The target is a DUF1795 domain-containing protein from Paenibacillus.

Target sequence: MAILKDAAYPFNGCEFEIILKEKEEEGIISTVFFRFGTSFPELKADISCLQKELISAFLDMKIIDTITPKVFTTQDPGLSIYYIPESPRNGIDDVLFRLIFVLDAGEINQYIATETGPALCLLVTKKQINSFVQEYINEMK

Starting minibinder sequence: NNNRFFFLTKKGKLFPLANPFGDGDYTLELSKHDIEKGYVVLDVKDKKSDELVKSVTVDYSKFQ

Here is the predicted structure of the unmutated complex.
Amino acid sequence: MAILKDAAYPFNGCEFEIILKEKEEEGIISTVFFRFGTSFPELKADISCLQKELISAFLDMKIIDTITPKVFTTQDPGLSIYYIPESPRNGIDDVLFRLIFVLDAGEINQYIATETGPALCLLVTKKQINSFVQEYINEMK
Amino acid sequence: NNNRFFFLTKKGKLFPLANPFGDGDYTLELSKHDIEKGYVVLDVKDKKSDELVKSVTVDYSKFQ
């Protein structure tokens, strides 16, 4: 299991969690959770994709060293992730990014990504991204 | 920032959703997405029992 918490998690309770549900010969089924603290109920969904796609997406997040916004979408488009550089915040001693996780409607749109759906917005540090990616890779081994 | 649940539309608009469910301990699951009409249906389940409590329609058509 890998969890990415908002940089202000103690105050807002926002986090993304991904859990490996099933391994199959050609792909994986993962359960994702969008958690919004006490302000809104959690959103749960299963996504199906190639293990290589998720690893590649998360490694790409680890390498982000530019300020250009980017988006990643799984090949069986159930999850889209936006990577947006963010301005420094008082009390946070690290580089900041805004990540937007979207439950994409692509599977019902002829397997063409729509980049439309329920979304979780997190503010995260570079250190948090690196730790999350390492945690995810370790769980997938 | 307590209102981190958003809906992303095709035009890249994010809009926040207020919590209409009260203080119950719920899990939401996406059960329908009508891309043409611009709405989703969220199943509201009791988090402990996993039983369906109700379904809620989120209409985003005016933000497309």

All structures and binding effects described here are computed predictions, not experimental measurements.

The first trial combined R4L, L8K and L30F, and predicted affinity hardly moved. Leu4 gave up arginine's salt bridge to target Asp6, while Lys8 added a hydrogen bond to the backbone of target Glu115. Phe30 reached beyond target Pro118 to Ala45, Leu103, Ala105 and Ile108. Gains and losses may have cancelled, and the starting design remained the baseline.

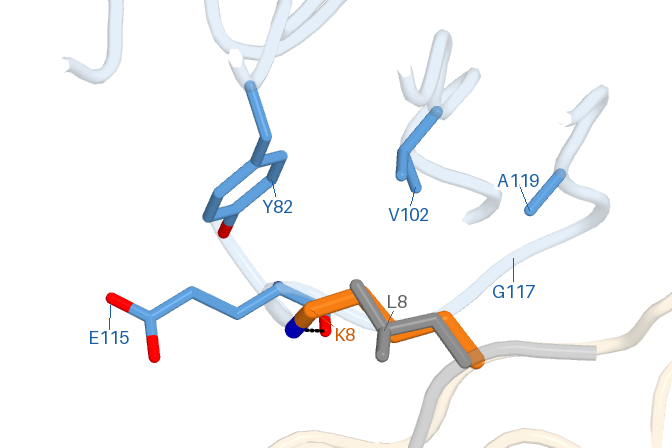
L8K near target Tyr82, Val102 and Glu115, with the old side chain gray, the new one orange and target residues blue. Dashes in these pictures mark polar contacts in a single prediction; the text follows the consensus of the predictions, so the two can differ.

K10E left predicted binding essentially unchanged and was not kept. This loop position hydrogen-bonded to target Thr116 through its backbone, which probably explains why it tolerated a reversed charge.

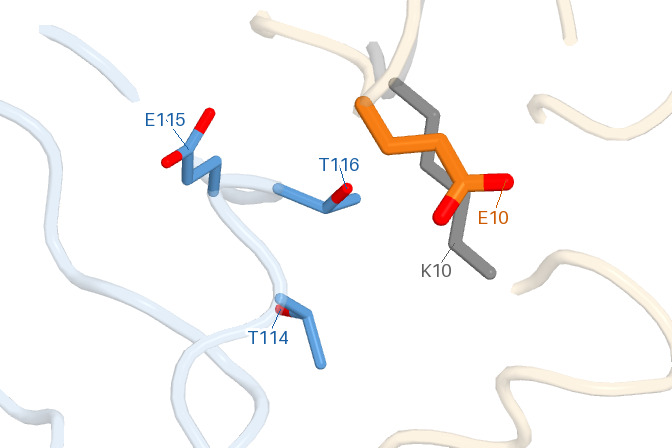
K10E beside target Thr114, Glu115 and Thr116.

N2Y also made no appreciable difference to predicted affinity. Asn2 had no stable partner, and the tyrosine lay against target Cys121, but this contact from the binder's terminal loop apparently added little.

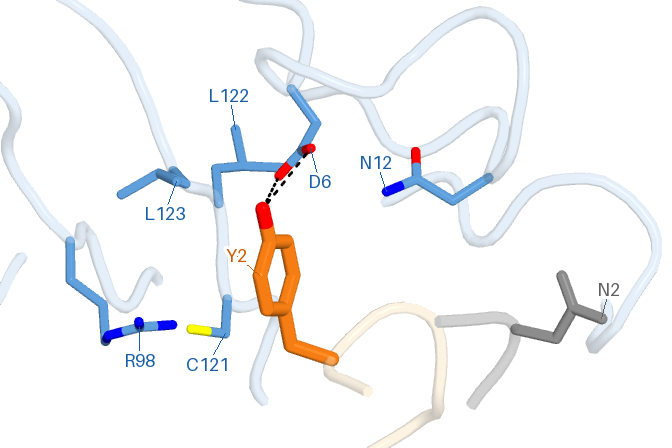
N2Y near target Cys121, with the old binder laid onto the new pose.

L42F was predicted to boost binding and became the baseline. Leu42, in the binder's fourth strand, had only grazed target Leu43, whereas the phenylalanine rested against both Leu43 and Pro118. The larger ring plausibly filled out this hydrophobic patch.

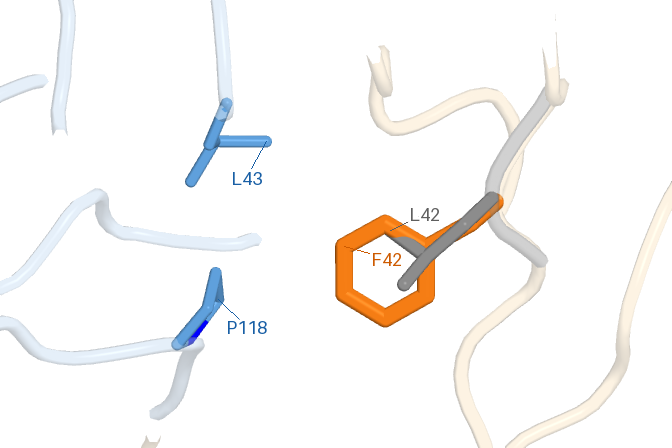
L42F with target Leu43 and Pro118.

With P20D, predicted affinity rose, and the edit was carried forward. Pro20 had brushed target Phe40, and Asp20 made no lasting target contact, so the contacts do not explain the gain.

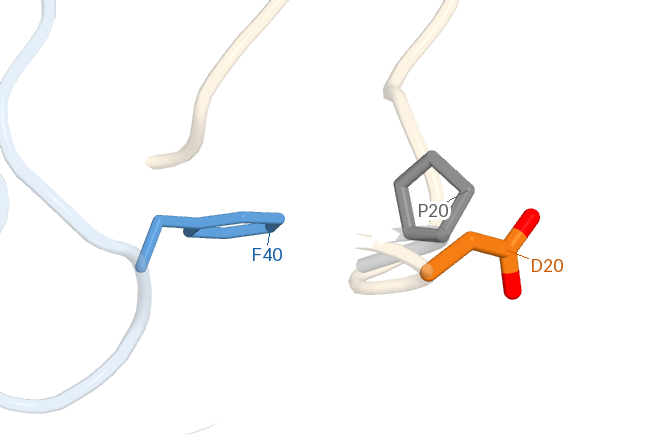
P20D near target Phe40.

Together, R4H, L8H and A18K were predicted to boost binding, and all three entered the baseline. Arg4 by then only skimmed target Ala119 and Cys121, but His4 lay against Cys14 and hydrogen-bonded to Asn12 and the Cys121 backbone. In the first strand, His8 kept leucine's packing with target Tyr82 and Val102 while adding hydrogen bonds to Tyr82 and the Glu115 backbone. Lys18, like alanine, scarcely reached target Phe40. Histidine's ability to both pack and hydrogen-bond may have helped, though no edit was isolated.

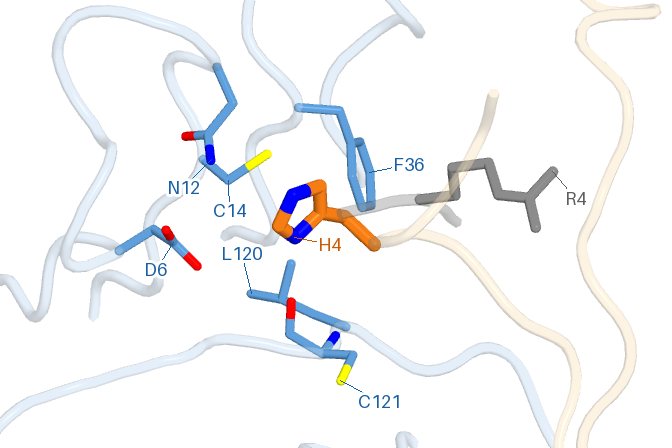
R4H among target Asp6, Asn12, Cys14 and Cys121.

Predicted affinity fell sharply with F6L, T9R and H33Q, which were discarded. No reliable bound arrangement emerged, so only the old contacts can be read. Phe6 had paired its backbone with target Ala119 and covered Cys121, while Thr9 was marginal. His33 had hydrogen-bonded to the backbone of target Ala105 and nestled against Thr114 and Thr116. Losing either ring could have mattered.

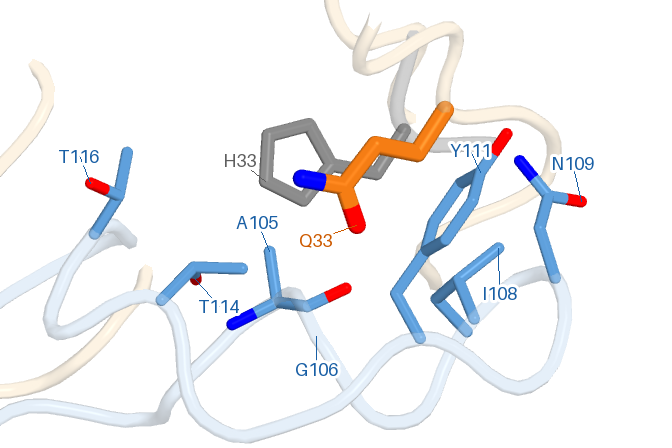
H33Q near target Ala105, Thr114 and Thr116, with the variant laid onto the earlier design's pose.

K32W had no clear effect on predicted binding and was not retained. Tryptophan turned a glancing approach to target Ile108 and Asn109 into packing against Asn109, but a polar loop residue probably offers a large ring little reward.

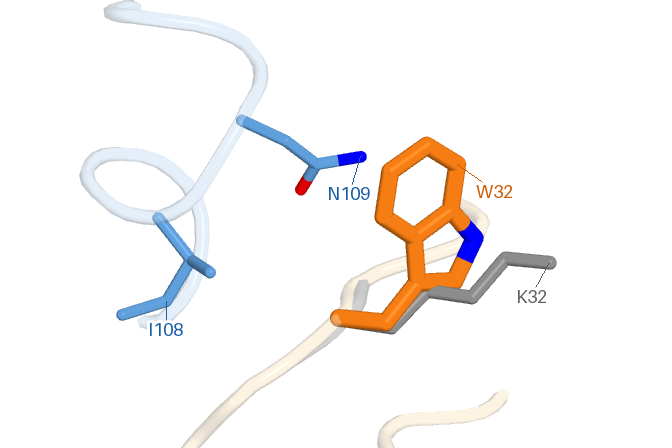
K32W beside target Ile108 and Asn109.

Predicted affinity held steady with L28I, and leucine stayed. Both residues, in the binder's third strand, lay along target Pro41, Glu42 and Leu43 and made backbone hydrogen bonds to Glu42 and Lys44. Isoleucine suits strands, so the pairing had little reason to change.

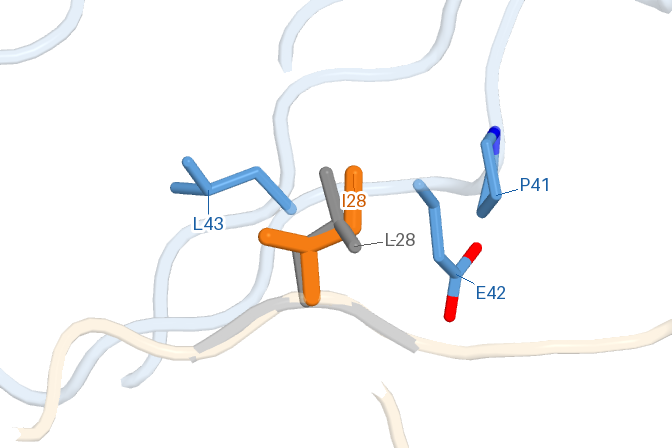
L28I alongside target Pro41, Glu42 and Leu43.

L30Y was predicted to diminish binding greatly and was dropped. Leu30 had fitted among target Ala105, Ile108 and Pro118, but tyrosine kept only Pro118 and picked up Leu103. Binder His4 also lost its backbone pairing with target Cys121. Since phenylalanine had been tolerated here, albeit with other edits on an earlier baseline, the hydroxyl in a hydrophobic pocket is a likelier culprit than the ring.

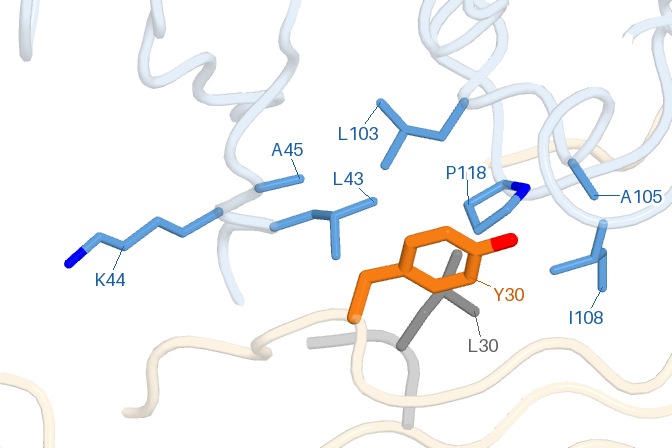
L30Y among target Leu103, Ala105, Ile108 and Pro118.

The combination of H4R, H8K and F42L left predicted affinity about level, and the baseline stood. Arg4 traded the hydrogen bond to target Asn12 for a salt bridge to Asp6, kept the Cys121 backbone bonds and reached Leu123. Lys8 lost the hydrogen bond to target Tyr82, and Leu42 withdrew from target Pro118. Arginine may have offset these losses, but evidently neither the histidines nor Phe42 were indispensable.

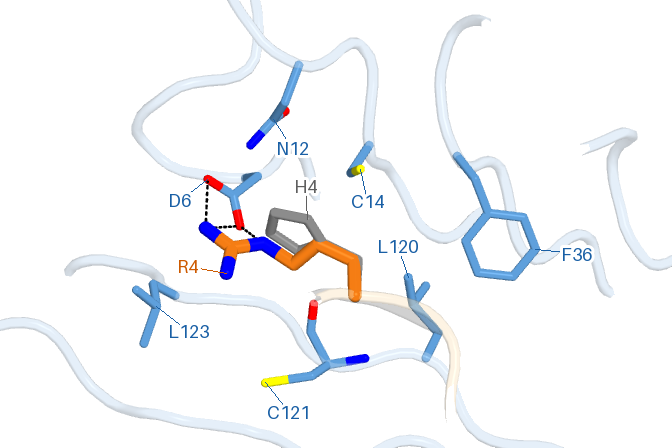
H4R among target Asp6, Asn12, Cys121 and Leu123.

F42Q brought a steep fall in predicted affinity and was set aside. Glutamine made only slight contact with target Leu43 and Pro118, where phenylalanine had sat firmly. Leucine had also made little contact yet was tolerated, which suggests that polarity was the problem, whether at the interface or within the binder's own fold.

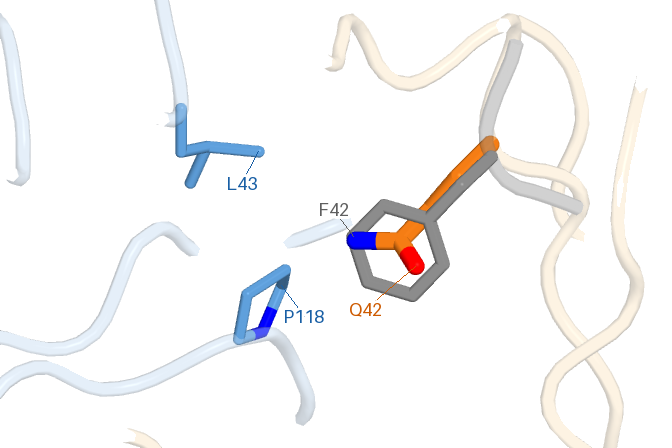
F42Q with target Leu43 and Pro118.

I35W was neutral for predicted binding, so isoleucine remained. The tryptophan preserved this loop's contact with target Thr114 and extended to Gln110, but covering more polar surface seemed to offer little.

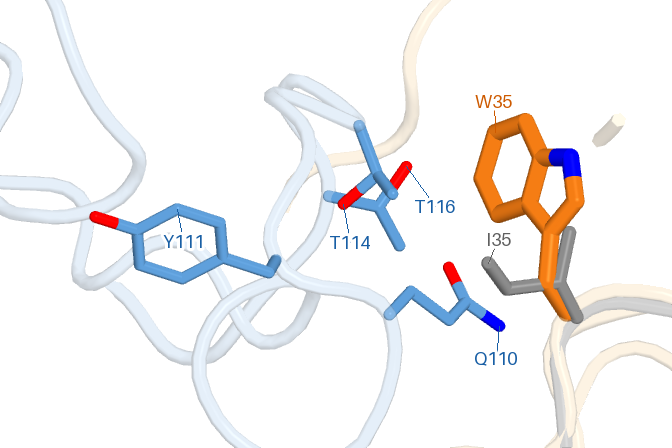
I35W near target Gln110 and Thr114.

Nor did F7L noticeably shift predicted affinity, and it was not adopted. Leucine lost phenylalanine's contact with target Thr116 but still covered Gly117 and Pro118, suggesting that a smaller hydrophobic side chain sufficed in this part of the first strand.

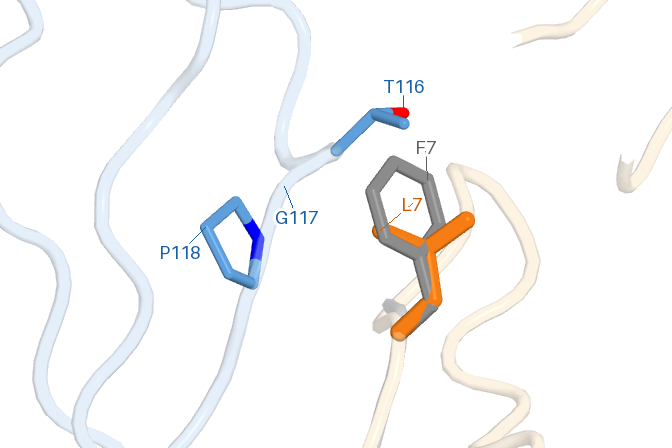
F7L against target Thr116, Gly117 and Pro118.

N2D, H4K and H33Y together were predicted to diminish binding and were not kept. Asp2 lost the contact that asparagine now made with target Phe40. Lys4 formed a salt bridge to target Asp6, but gave up the Asn12 hydrogen bond and sat near the like-charged Arg98. Tyr33 touched target Ala105 and Gly106 without histidine's hydrogen bonds or its contacts with Thr114 and Thr116. Arg4 had also been near Arg98 in the starting design, and the cost cannot be assigned to one edit.

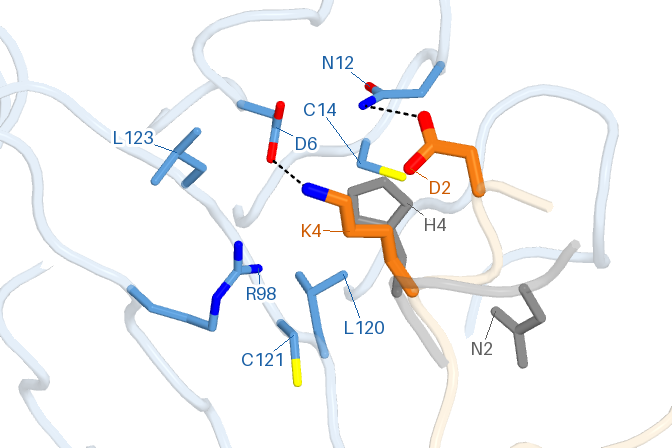
H4K and N2D, with target Asp6, Asn12, Arg98 and Cys121.

With N2T, F5I and E29D, predicted affinity dropped heavily, and the baseline was retained. No dependable complex was obtained. Asn2 had touched target Phe40 and Glu29 had only grazed Leu43 and Lys44, whereas Phe5 had sat among target Phe36, Phe40 and Pro118. Removing its ring from that aromatic cluster is a plausible but untested cause, and aspartate is also a poor strand former.

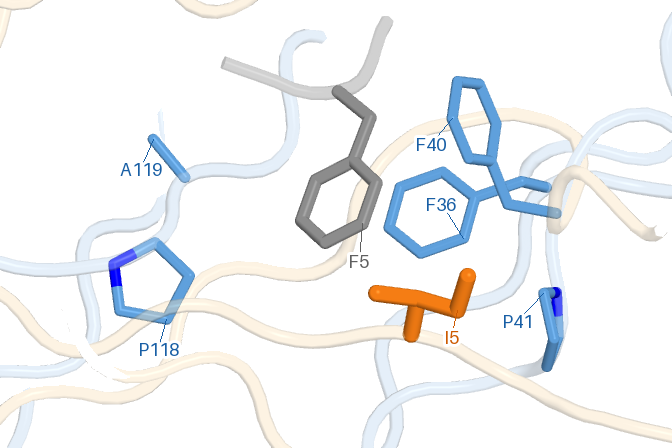
F5I near target Phe36, Phe40 and Pro118, with the variant laid onto the earlier design's pose.

Predicted affinity fell with K18R, Y26N and L30V, and none was carried forward. Arg18 lost lysine's faint contact with target Phe40, while Asn26 stayed against Pro41 and added a backbone hydrogen bond to Glu42. Val30 no longer reached target Ile108, and binder His8 lost its hydrogen bond to target Tyr82. Valine may have underfilled the pocket, though its effect was not separated from the others.

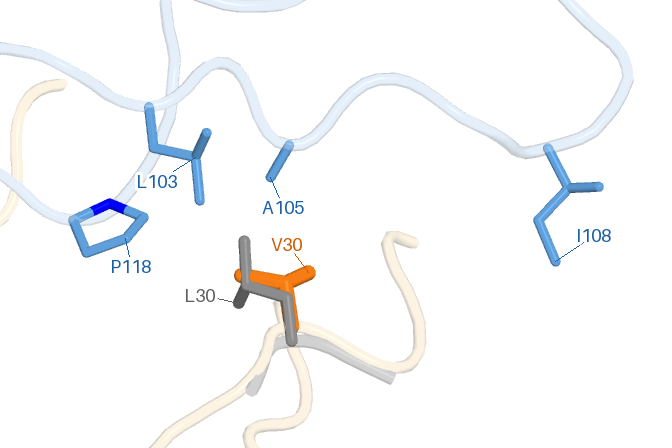
L30V among target Leu103, Ala105, Ile108 and Pro118.

N3V, L17I and L28P were jointly predicted to diminish binding severely and were discarded. Val3 and Ile17 lost only tenuous contacts, with target Cys121 and Phe40 respectively. Pro28 still touched target Pro41 and Leu43, but the backbone hydrogen bonds to Glu42 and Lys44 disappeared. Proline has no amide hydrogen to donate and distorts strands, making it the leading suspect.

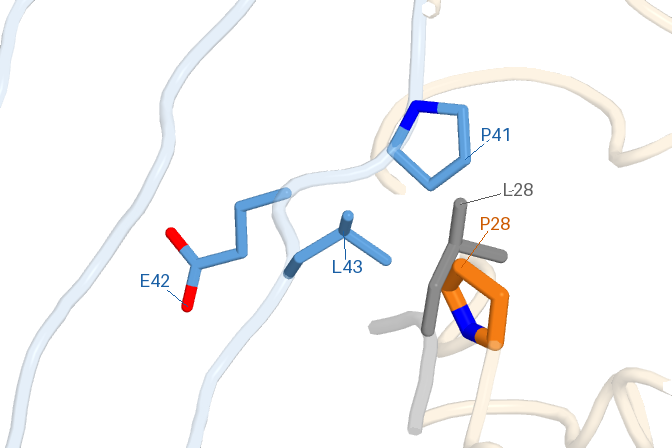
L28P alongside target Pro41, Glu42 and Leu43.

K47H left predicted affinity much as it was, and lysine stayed. Its salt bridge to target Glu42 gave way to a passing touch, so this loop ion pair probably contributed little.

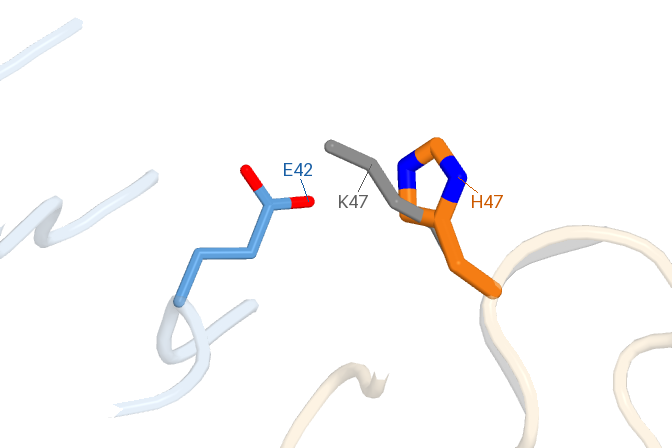
K47H near target Glu42.

The best design overall carried R4H, L8H, A18K, P20D and L42F. It was predicted to bind far more strongly than the starting design, with a confidently modelled interface.

Final sequence: NNNHFFFHTKKGKLFPLKNDFGDGDYTLELSKHDIEKGYVVFDVKDKKSDELVKSVTVDYSKFQ

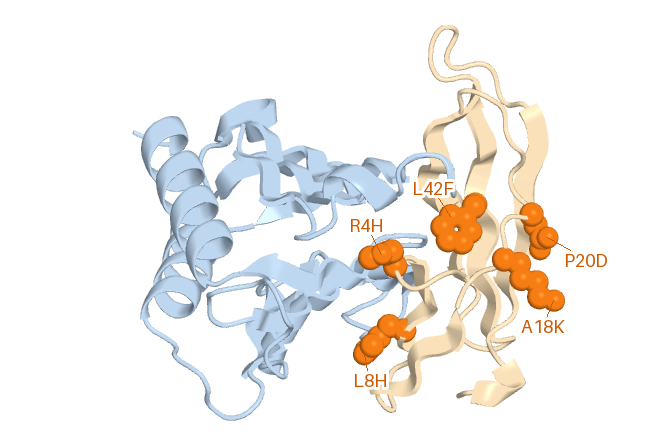
The final complex, with the target pale blue, the binder pale orange and side chains that differ from the start as orange spheres.

For this target, the predictions favor backbone pairing along two edges: binder positions 4, 6 and 8 with target Cys121, Ala119 and Gly117, and binder position 28 with target Glu42 and Lys44. Between them, target Phe36, Phe40, Leu43 and Pro118 call for hydrophobic cover. In the binder, that means phenylalanine or leucine at 7, leucine or isoleucine at 28, leucine or possibly phenylalanine at 30, and preferably phenylalanine at 42.

Binder positions 4 and 8 suit side chains that both pack and make polar contacts, such as histidine, with arginine at 4 and lysine at 8 tolerated in combination. Aspartate is favored over proline at 20, for unclear reasons. Phe5, Phe6 and His33 are best retained, although they were changed only alongside other edits.

The predictions argue against tyrosine at binder position 30 and glutamine at 42 and, less directly, against valine at 30 and proline at 28. Larger rings at 2, 32 and 35 and charge changes at 10 and 47 offered no predicted benefit.